# Substitutions in a minibinder against a bacterial heme-binding protein

The surface this binder covers belongs to a heme-binding protein from Pseudomonadota. On it, a helix displays aromatic and positively charged side chains, beside loops that mix hydrophobic and polar residues.

Target sequence: MANEQPDYTVIKKDNEFEIRQYTNFLTATVETEGERDEAIGKGFRILFKYISGENKNKESISMTVPVMQKSTGVNKWNVSFVVPKKFNQQNVPQPDNQSVKIINNSNLKVIVITFSGLFSNENIKENEAKIRNYIKEKGLKIEEPAIYAGYNAPWTLWFLKRNEVLFKLIS

Starting binder sequence: NKFTPEESEVIDELFDEGEEASKEAGLPLEEYQSAFAEIFNGMPDVPFEDLVKMFRNFMEEMEELAKQ

Predicted structure:
Amino acid sequence: MANEQPDYTVIKKDNEFEIRQYTNFLTATVETEGERDEAIGKGFRILFKYISGENKNKESISMTVPVMQKSTGVNKWNVSFVVPKKFNQQNVPQPDNQSVKIINNSNLKVIVITFSGLFSNENIKENEAKIRNYIKEKGLKIEEPAIYAGYNAPWTLWFLKRNEVLFKLIS
Amino acid sequence: NKFTPEESEVIDELFDEGEEASKEAGLPLEEYQSAFAEIFNGMPDVPFEDLVKMFRNFMEEMEELAKQ
Repeated sequence: MANEQPDYTVIKKDNEFEIRQYTNFLTATVETEGERDEAIGKGFRILFKYISGENKNKESISMTVPVMQKSTGVNKWNVSFVVPKKFNQQNVPQPDNQSVKIINNSNLKVIVITFSGLFSNENIKENEAKIRNYIKEKGLKIEEPAIYAGYNAPWTLWFLKRNEVLFKLIS
Repeated sequence: NKFTPEESEVIDELFDEGEEASKEAGLPLEEYQSAFAEIFNGMPDVPFEDLVKMFRNFMEEMEELAKQ
């Protein structure tokens, strides 16, 4: 079964770059400490436990894509799972772990670069530089920091994998 | 509660094993996290012991691939 993802409209596409308008979606978000790899490891465990029943409904929640990551400070990261569309603010299972926050993402417009290959620090850094050059060239106004999004499925060949660097557009 | 307390302890061990395997193979942790989620979230009708074997086989396959 293919993993669910949040809905969006593509406003403009320019090769590997695109501008998207997302419909509203919820995320389950946790802030963890460490360098990216360490922080993501901690965050993934917490969020996986939430979707596996560590919530007030004791309910198993289907895994979605992407897993989103963004820096919130020196050695601090937000890790997010997208909450399935069947849930809304009224019925979403409330986390048992108080560190997990349910966030409503409304009116989110982004500029995105899509790239394949491994979701490595080196590959992310290279593609972040590309999208930052594109943003500057096009005169786009963005909100920091970058958001990193992985759509990786197990057993997918690396040249078919989907990875993204995104920035929220201000205007 | 999808997993028993005993199964949850094994899951915690697998998280640790996956992080170590990622470091040893030099492959991003996200590869192991994605495999873990597909196996343990995406296969509700498969017995737990078989899910454990599947993830351990995945880690062995990744280590072999990294040597190439």

The binder has 68 residues and three helices. Its first helix lies along the target helix bearing Phe44, Arg45, Phe48 and Lys49, while its second also reaches the target loops around Met63, Phe119 and Trp155. None of these binders has been made or tested, so all structures and outcomes are computed. Each trial changes one binder residue in the baseline, the best design so far.

## Trial 1: p.Glu31Gln

What happens when Glu31, early in the binder's second helix, trades its carboxylate for an amide?

Prediction: The substitution is expected to impair binding severely, and the baseline stays. Glu31 packs against target Leu118 and Lys161 and forms a salt bridge with the lysine, whereas Gln31 only grazes them. Since the side chains are nearly the same size, the missing charge is the likely cause.

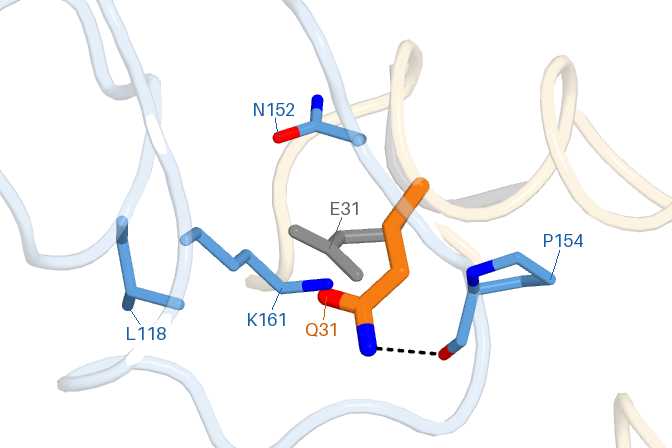
Binder p.Glu31Gln near target Leu118, Asn152, Pro154 and Lys161, with the old side chain gray, the new one orange and target residues blue. Each close-up shows one of several predicted models, with close polar atoms joined by dashes; a bond that most other predictions lack is treated as absent in the text.

## Trial 2: p.Pro28Leu

How does leucine fare in place of the proline just before the second helix?

Prediction: It is far inferior by the score and is dropped. Pro28 rests against target Leu118, Phe119 and Ser120; leucine misses Phe119. Binder Glu31 also loses its packing on target Leu118, and binder Glu30 and Gln33 lose hydrogen bonds to target Gln69 and the Ile40 backbone, respectively. Proline's rigid ring may position this whole stretch.

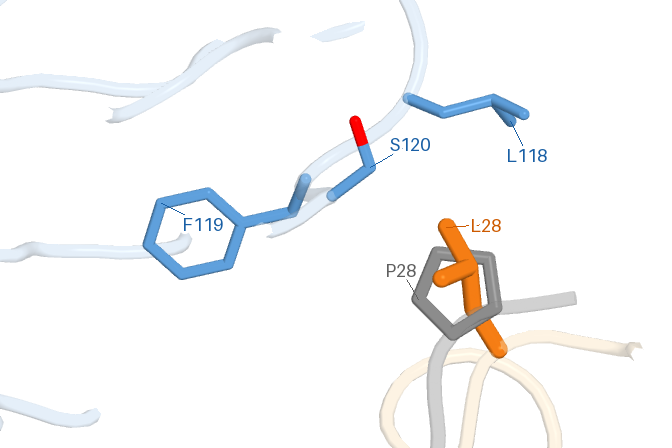
Binder p.Pro28Leu beside target Leu118, Phe119 and Ser120.

## Trial 3: p.Leu29His

What does histidine do at the start of the second helix?

Prediction: It is predicted to impair binding greatly, so Leu29 remains. The leucine merely brushes target Asp37 and Gly41, yet the histidine variant has no reliable modelled placement on the target. Such light contacts do not explain so large a loss.

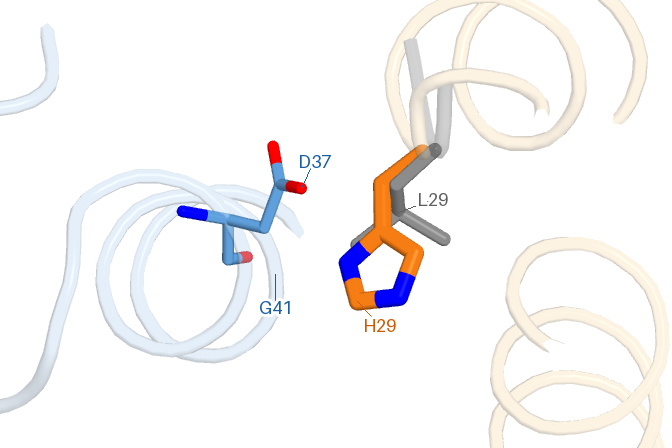
Binder p.Leu29His beside target Asp37 and Gly41.

## Trial 4: p.Glu19Ala

What follows from trimming Glu19, in the first helix, to alanine?

Prediction: The variant is far inferior by the score and is discarded. Glu19 forms a salt bridge with target Arg45, which a methyl group cannot do, and the modelled binding arrangement becomes uncertain. The charge pair plausibly helps hold the first helix in this baseline.

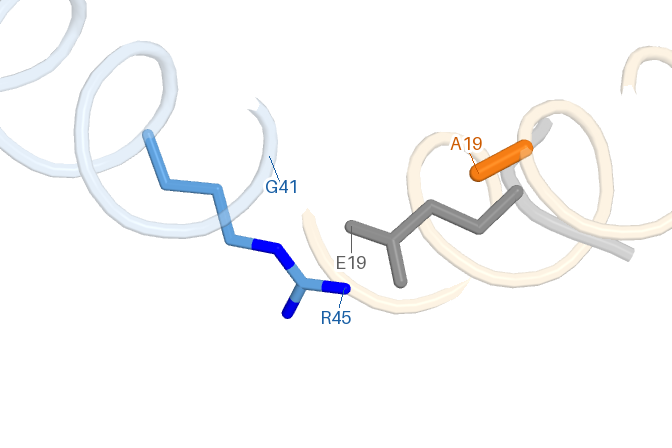
Binder p.Glu19Ala, overlaid on the baseline pose, with target Gly41 and Arg45.

## Trial 5: p.Lys2Glu

What is the effect of reversing a charge in the binder's N-terminal loop?

Prediction: The reversal is expected to impair binding sharply, and Lys2 stays. Its backbone hydrogen-bonds to the backbone of target Ser52. Glutamate could in principle do the same, so this contact does not explain why the variant finds no dependable position.

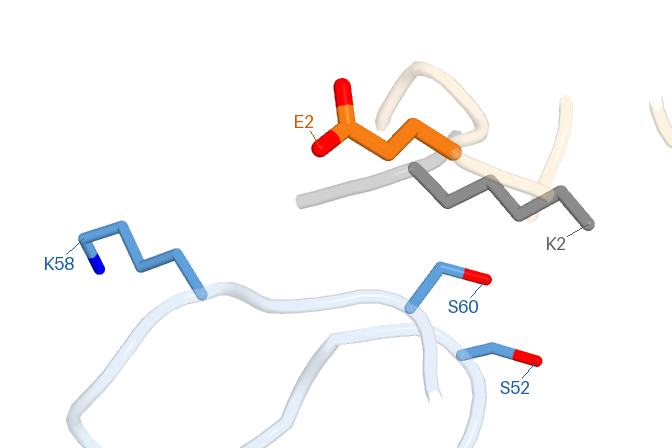
Binder p.Lys2Glu near target Ser52, Lys58 and Ser60.

## Trial 6: p.Phe3Thr

How does small, polar threonine compare with phenylalanine in the same loop?

Prediction: The two are about level by the score, and the baseline keeps Phe3. Its ring lies against target Ser52, while threonine makes no lasting contact. The backbone hydrogen bond from binder Lys2 to target Ser52 disappears too, suggesting that neither interaction is essential here.

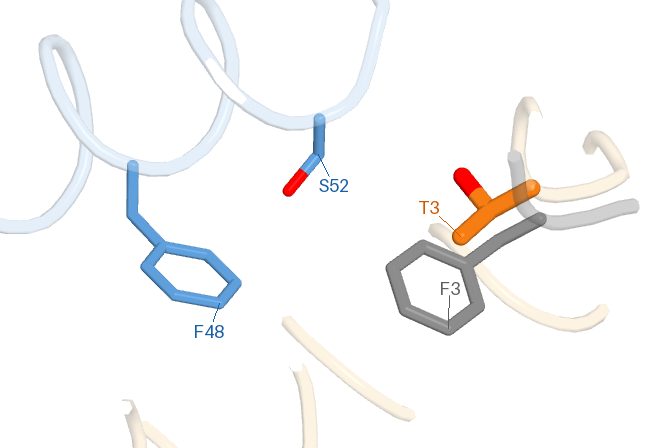
Binder p.Phe3Thr near target Phe48 and Ser52.

## Trial 7: p.Phe15Glu

What happens when an acid replaces Phe15 in the first helix?

Prediction: The substitution is predicted to impair binding heavily and is not kept. Phe15 packs against target Phe44, Arg45 and Phe48; with glutamate, no convincing complex emerges. An acid might pair with the arginine, but it probably cannot replace a broad nonpolar face beside two aromatic rings.

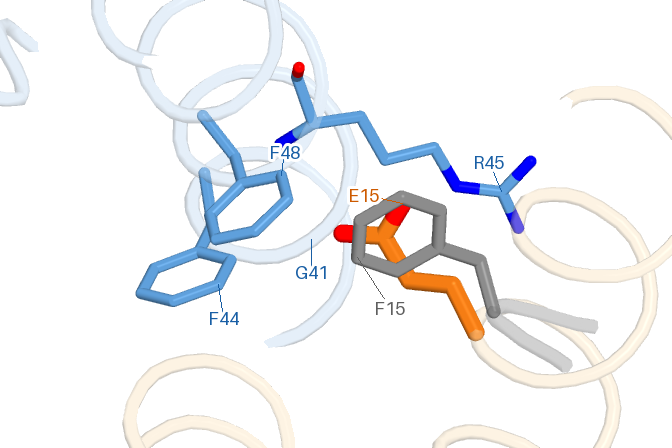
Binder p.Phe15Glu, overlaid on the baseline pose, with target Gly41, Phe44, Arg45 and Phe48.

## Trial 8: p.Phe40Met

How does methionine compare with Phe40, late in the binder's second helix?

Prediction: Methionine is much inferior by the score, so the phenylalanine stays. Binder Phe40 leans on target Phe48, and the variant cannot be placed with confidence. Both side chains are hydrophobic, which suggests that the ring's shape and rigidity matter, for this contact or for the binder's own fold.

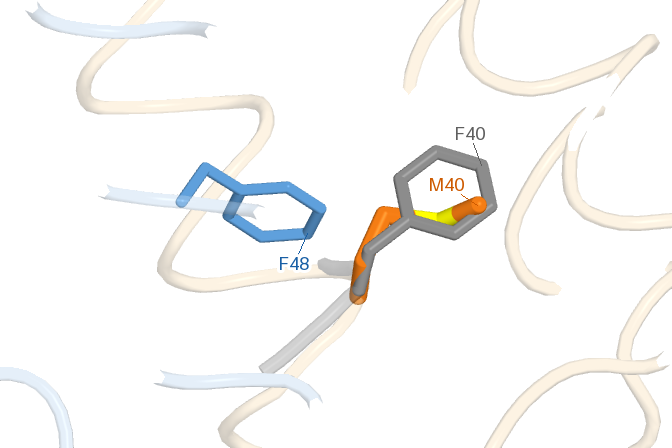
Binder p.Phe40Met beside target Phe48.

## Trial 9: p.Phe15Tyr

What does adding a hydroxyl to the ring at position 15 do?

Prediction: It is expected to impair binding drastically and is set aside. Tyrosine keeps the ring that meets target Phe44, Arg45 and Phe48, yet the pose becomes unreliable. Together with the glutamate result, this suggests a snug site that tolerates polar groups poorly.

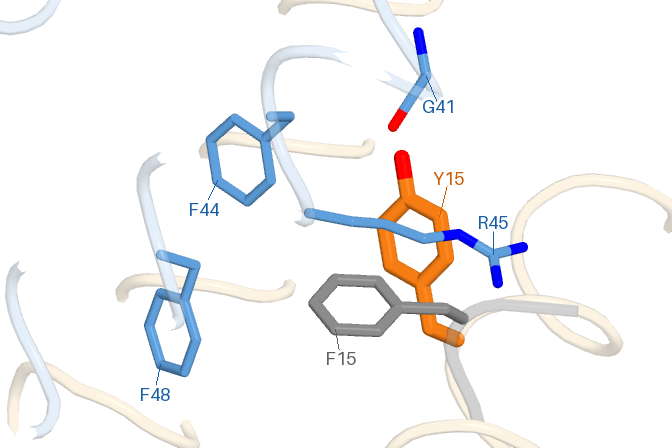
Binder p.Phe15Tyr, overlaid on the baseline pose, with target Gly41, Phe44, Arg45 and Phe48.

## Trial 10: p.Asp12Asn

What comes of neutralizing Asp12 in the first helix?

Prediction: The variant is far inferior by the score, leaving the baseline unchanged. Asp12 makes a salt bridge with target Lys49. Asparagine has a similar shape but cannot form that ion pair, which may be why the binder no longer settles into a clear position.

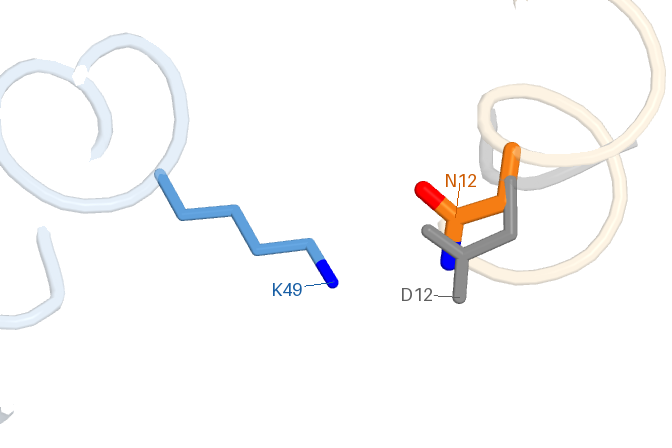
Binder p.Asp12Asn, overlaid on the baseline pose, with target Lys49.

## Trial 11: p.Asp12Glu

And what if position 12 keeps its charge but gains length?

Prediction: Glutamate is also predicted to impair binding severely, so Asp12 remains. Although it could still pair with target Lys49, no trustworthy pose results. The two variants together imply that this position needs both aspartate's charge and its short reach.

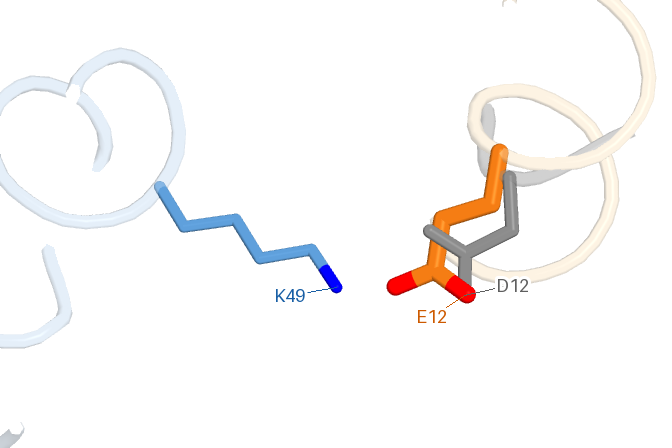
Binder p.Asp12Glu, overlaid on the baseline pose, with target Lys49.

## Trial 12: p.Leu27Phe

How does an aromatic ring fare in the loop before the second helix?

Prediction: The substitution is predicted to improve binding, and this design becomes the baseline. Leu27 hardly reaches target Leu118, whereas Phe27 packs against it. The larger side chain may help by covering more of that nonpolar surface.

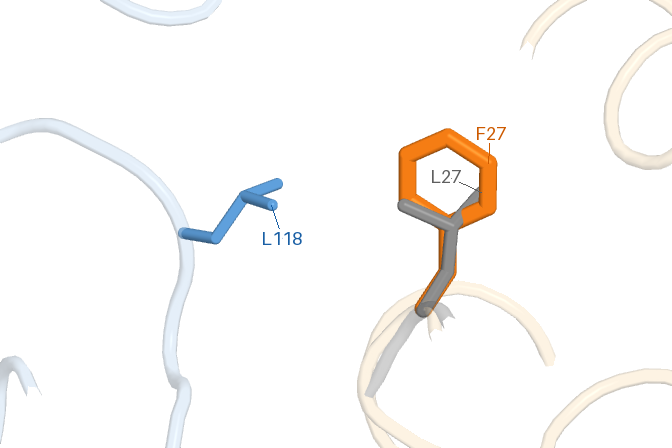
Binder p.Leu27Phe beside target Leu118.

## Trial 13: p.Ala35Pro

What happens with proline in the middle of the second helix?

Prediction: The design is far inferior by the score, and Ala35 is retained. Alanine fits against target Pro154, while the proline variant has no credible placement. Proline lacks the backbone NH needed for helical hydrogen bonding, so it probably distorts a helix that carries much of the interface.

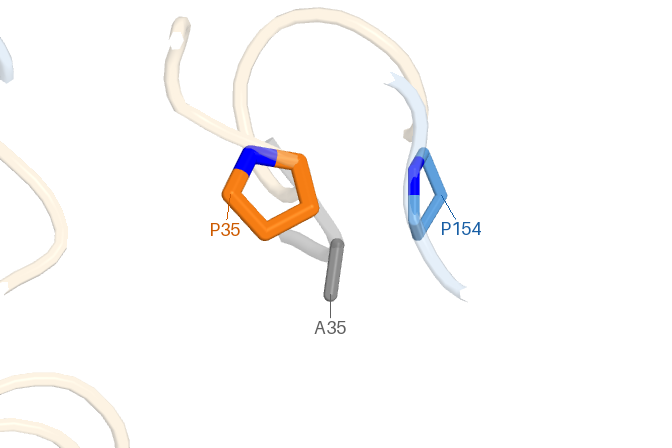
Binder p.Ala35Pro, overlaid on the baseline pose, with target Pro154.

## Trial 14: p.Glu30Phe

What follows when Glu30, early in the second helix, becomes phenylalanine?

Prediction: The variant is superior by the score and takes over as baseline, carrying Phe27 with it. Glu30 forms a salt bridge with target Arg36, hydrogen-bonds to Gln69 and packs on Phe119, but sits near the like charge of Asp37. Phe30 instead nestles among target Ile40, Val67, Phe119, Gly150 and Lys161. Filling this largely nonpolar pocket and removing the repulsion apparently outweigh the lost polar bonds.

Elsewhere, binder Phe3 gains packing on target Phe48, and binder Asp12 gains a salt bridge and a backbone hydrogen bond with target Arg45. Binder Ser34 lets go of target Asn152, and binder Phe40 of target Phe48.

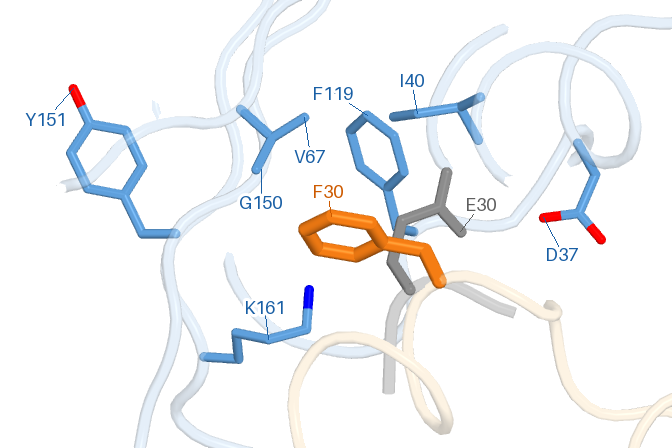
Binder p.Glu30Phe among target Asp37, Ile40, Val67, Phe119, Gly150, Tyr151 and Lys161.

## Trial 15: p.Leu51Gln

What does a polar side chain do at position 51 in the third helix?

Prediction: Glutamine is expected to improve binding and joins Phe27 and Phe30 in the baseline. Neither it nor leucine contacts the target steadily, so any effect is presumably indirect. Binder Phe30 gains packing on target Phe44 as binder Phe15 loses it, binder Ala37 meets target Phe48, and binder Asn41 gains a hydrogen bond to the target Ile61 backbone. The binder may sit a little differently, though the contacts do not show why.

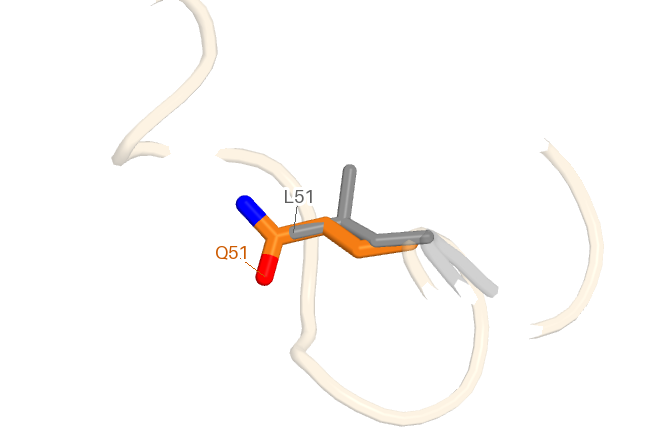
Binder p.Leu51Gln, with no target residue close enough to draw.

## Trial 16: p.Phe15Asp

How does a short acid fare at position 15 in this baseline?

Prediction: Aspartate is far inferior by the score, and Phe15 stays. Asp15 keeps the packing on target Arg45 and adds a salt bridge to it, but loses target Phe48. Binder Lys2 also leaves target Ser52, and binder Phe3 leaves target Phe48. New contacts from binder Glu19 to target Arg45 and binder Asn41 to target Phe48 do not compensate. As with glutamate and tyrosine, polarity seems a poor match for this site.

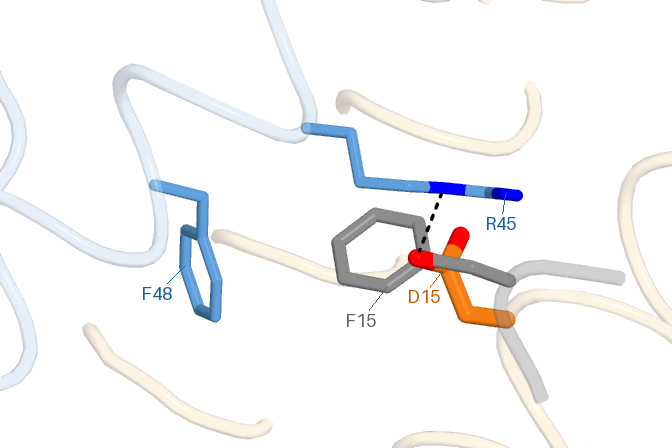
Binder p.Phe15Asp beside target Arg45 and Phe48.

## Trial 17: p.Met54Tyr

What is the effect of tyrosine in place of Met54 in the third helix?

Prediction: Binding is expected to stay about the same, and the baseline keeps methionine. Neither side chain holds a steady contact with the target, which is consistent with a position that tolerates this exchange without gaining from it.

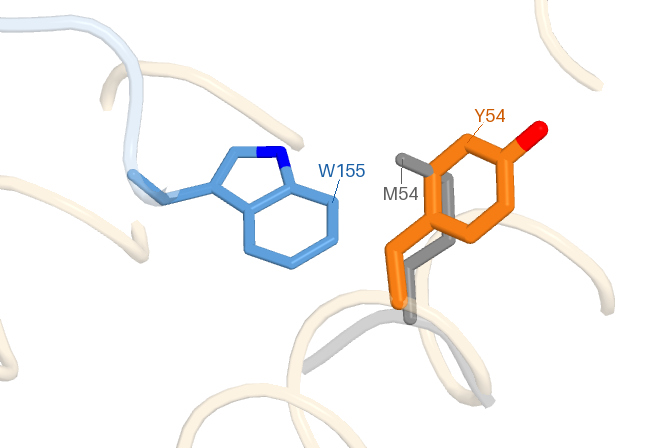
Binder p.Met54Tyr near target Trp155.

## Trial 18: p.Phe27Ala

What happens when the loop residue Phe27 is cut back to alanine?

Prediction: The designs are roughly equal by the score, so Phe27 remains. Alanine gives up the packing on target Leu118, while binder Glu38 gains a hydrogen bond to target Asn152. That bond may offset the loss, or the ring may matter less now that Phe30 and Gln51 are present. Either way, bulk alone cannot account for the results at position 27.

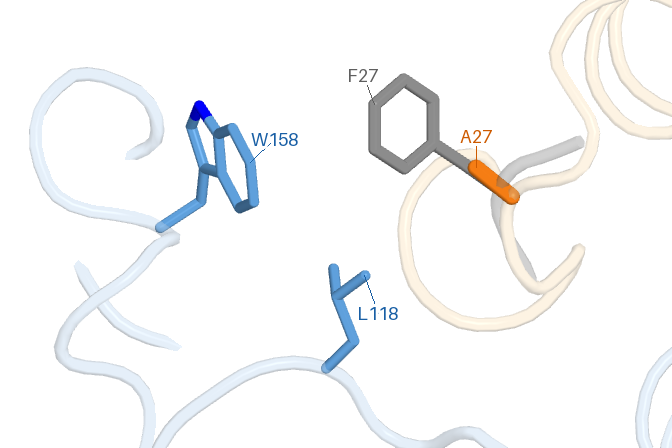
Binder p.Phe27Ala near target Leu118 and Trp158.

## Trial 19: p.Pro28Asn

How does asparagine compare with the proline before the second helix?

Prediction: It is predicted to impair binding markedly and is not adopted. Asn28 hydrogen-bonds to the backbone of target Phe119 but gives up proline's packing on Leu118, Phe119 and Ser120. Binder Lys2 and Phe27 lose their packing on target Ser52 and Leu118, and binder Leu29 loses a backbone hydrogen bond to target Asp37. Binder Glu19 and Glu38 pick up target Arg45 and Pro154, respectively, without rescuing the design. As with leucine, the disturbance spreads, suggesting that proline shapes the loop.

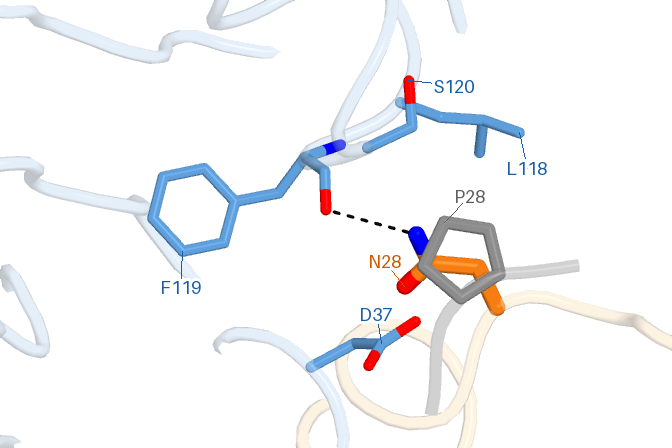
Binder p.Pro28Asn near target Asp37, Leu118, Phe119 and Ser120.

## The best design and what the target wants

The best design is p.Leu27Phe/p.Glu30Phe/p.Leu51Gln. It is far superior to the start by the score, and its interface is modelled with confidence.

Final binder sequence: NKFTPEESEVIDELFDEGEEASKEAGFPLFEYQSAFAEIFNGMPDVPFEDQVKMFRNFMEEMEELAKQ

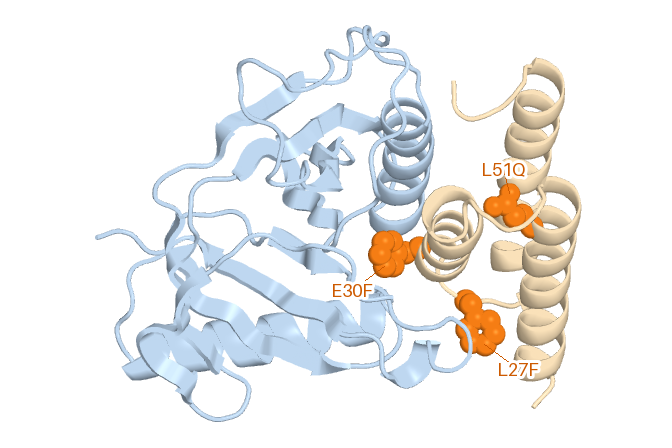
The final complex, with the target pale blue, the binder pale orange and side chains that differ from the start as orange spheres.

The predictions favor nonpolar rings at two binder positions: Phe15 against target Arg45 and Phe48, and Phe30 in the pocket of target Ile40, Phe44, Val67, Phe119 and Gly150. They favor rigid Pro28 against the target's Leu118 to Ser120 loop, and acids facing its positive charges, with short Asp12 at target Arg45 and Lys49 and Glu31 at target Lys161. Binder Asp16, Gln33, Phe36, Ala37, Asn41 and Phe58 also contact the target, but no trial changes them.

Gln51 is favored despite having no steady target contact, while binder positions 3, 27 and 54 allow some latitude. Binder Lys2, Glu19, Leu29 and Phe40 are best retained, even though Glu19 and Phe40 make no evident contact in the final model.

The computed results argue against polar groups at binder position 15, neutralizing Asp12 or Glu31, lengthening Asp12, replacing Pro28 and putting proline in the middle of the second helix. They also caution against trading a well-fitted ring for a new salt bridge or hydrogen bond.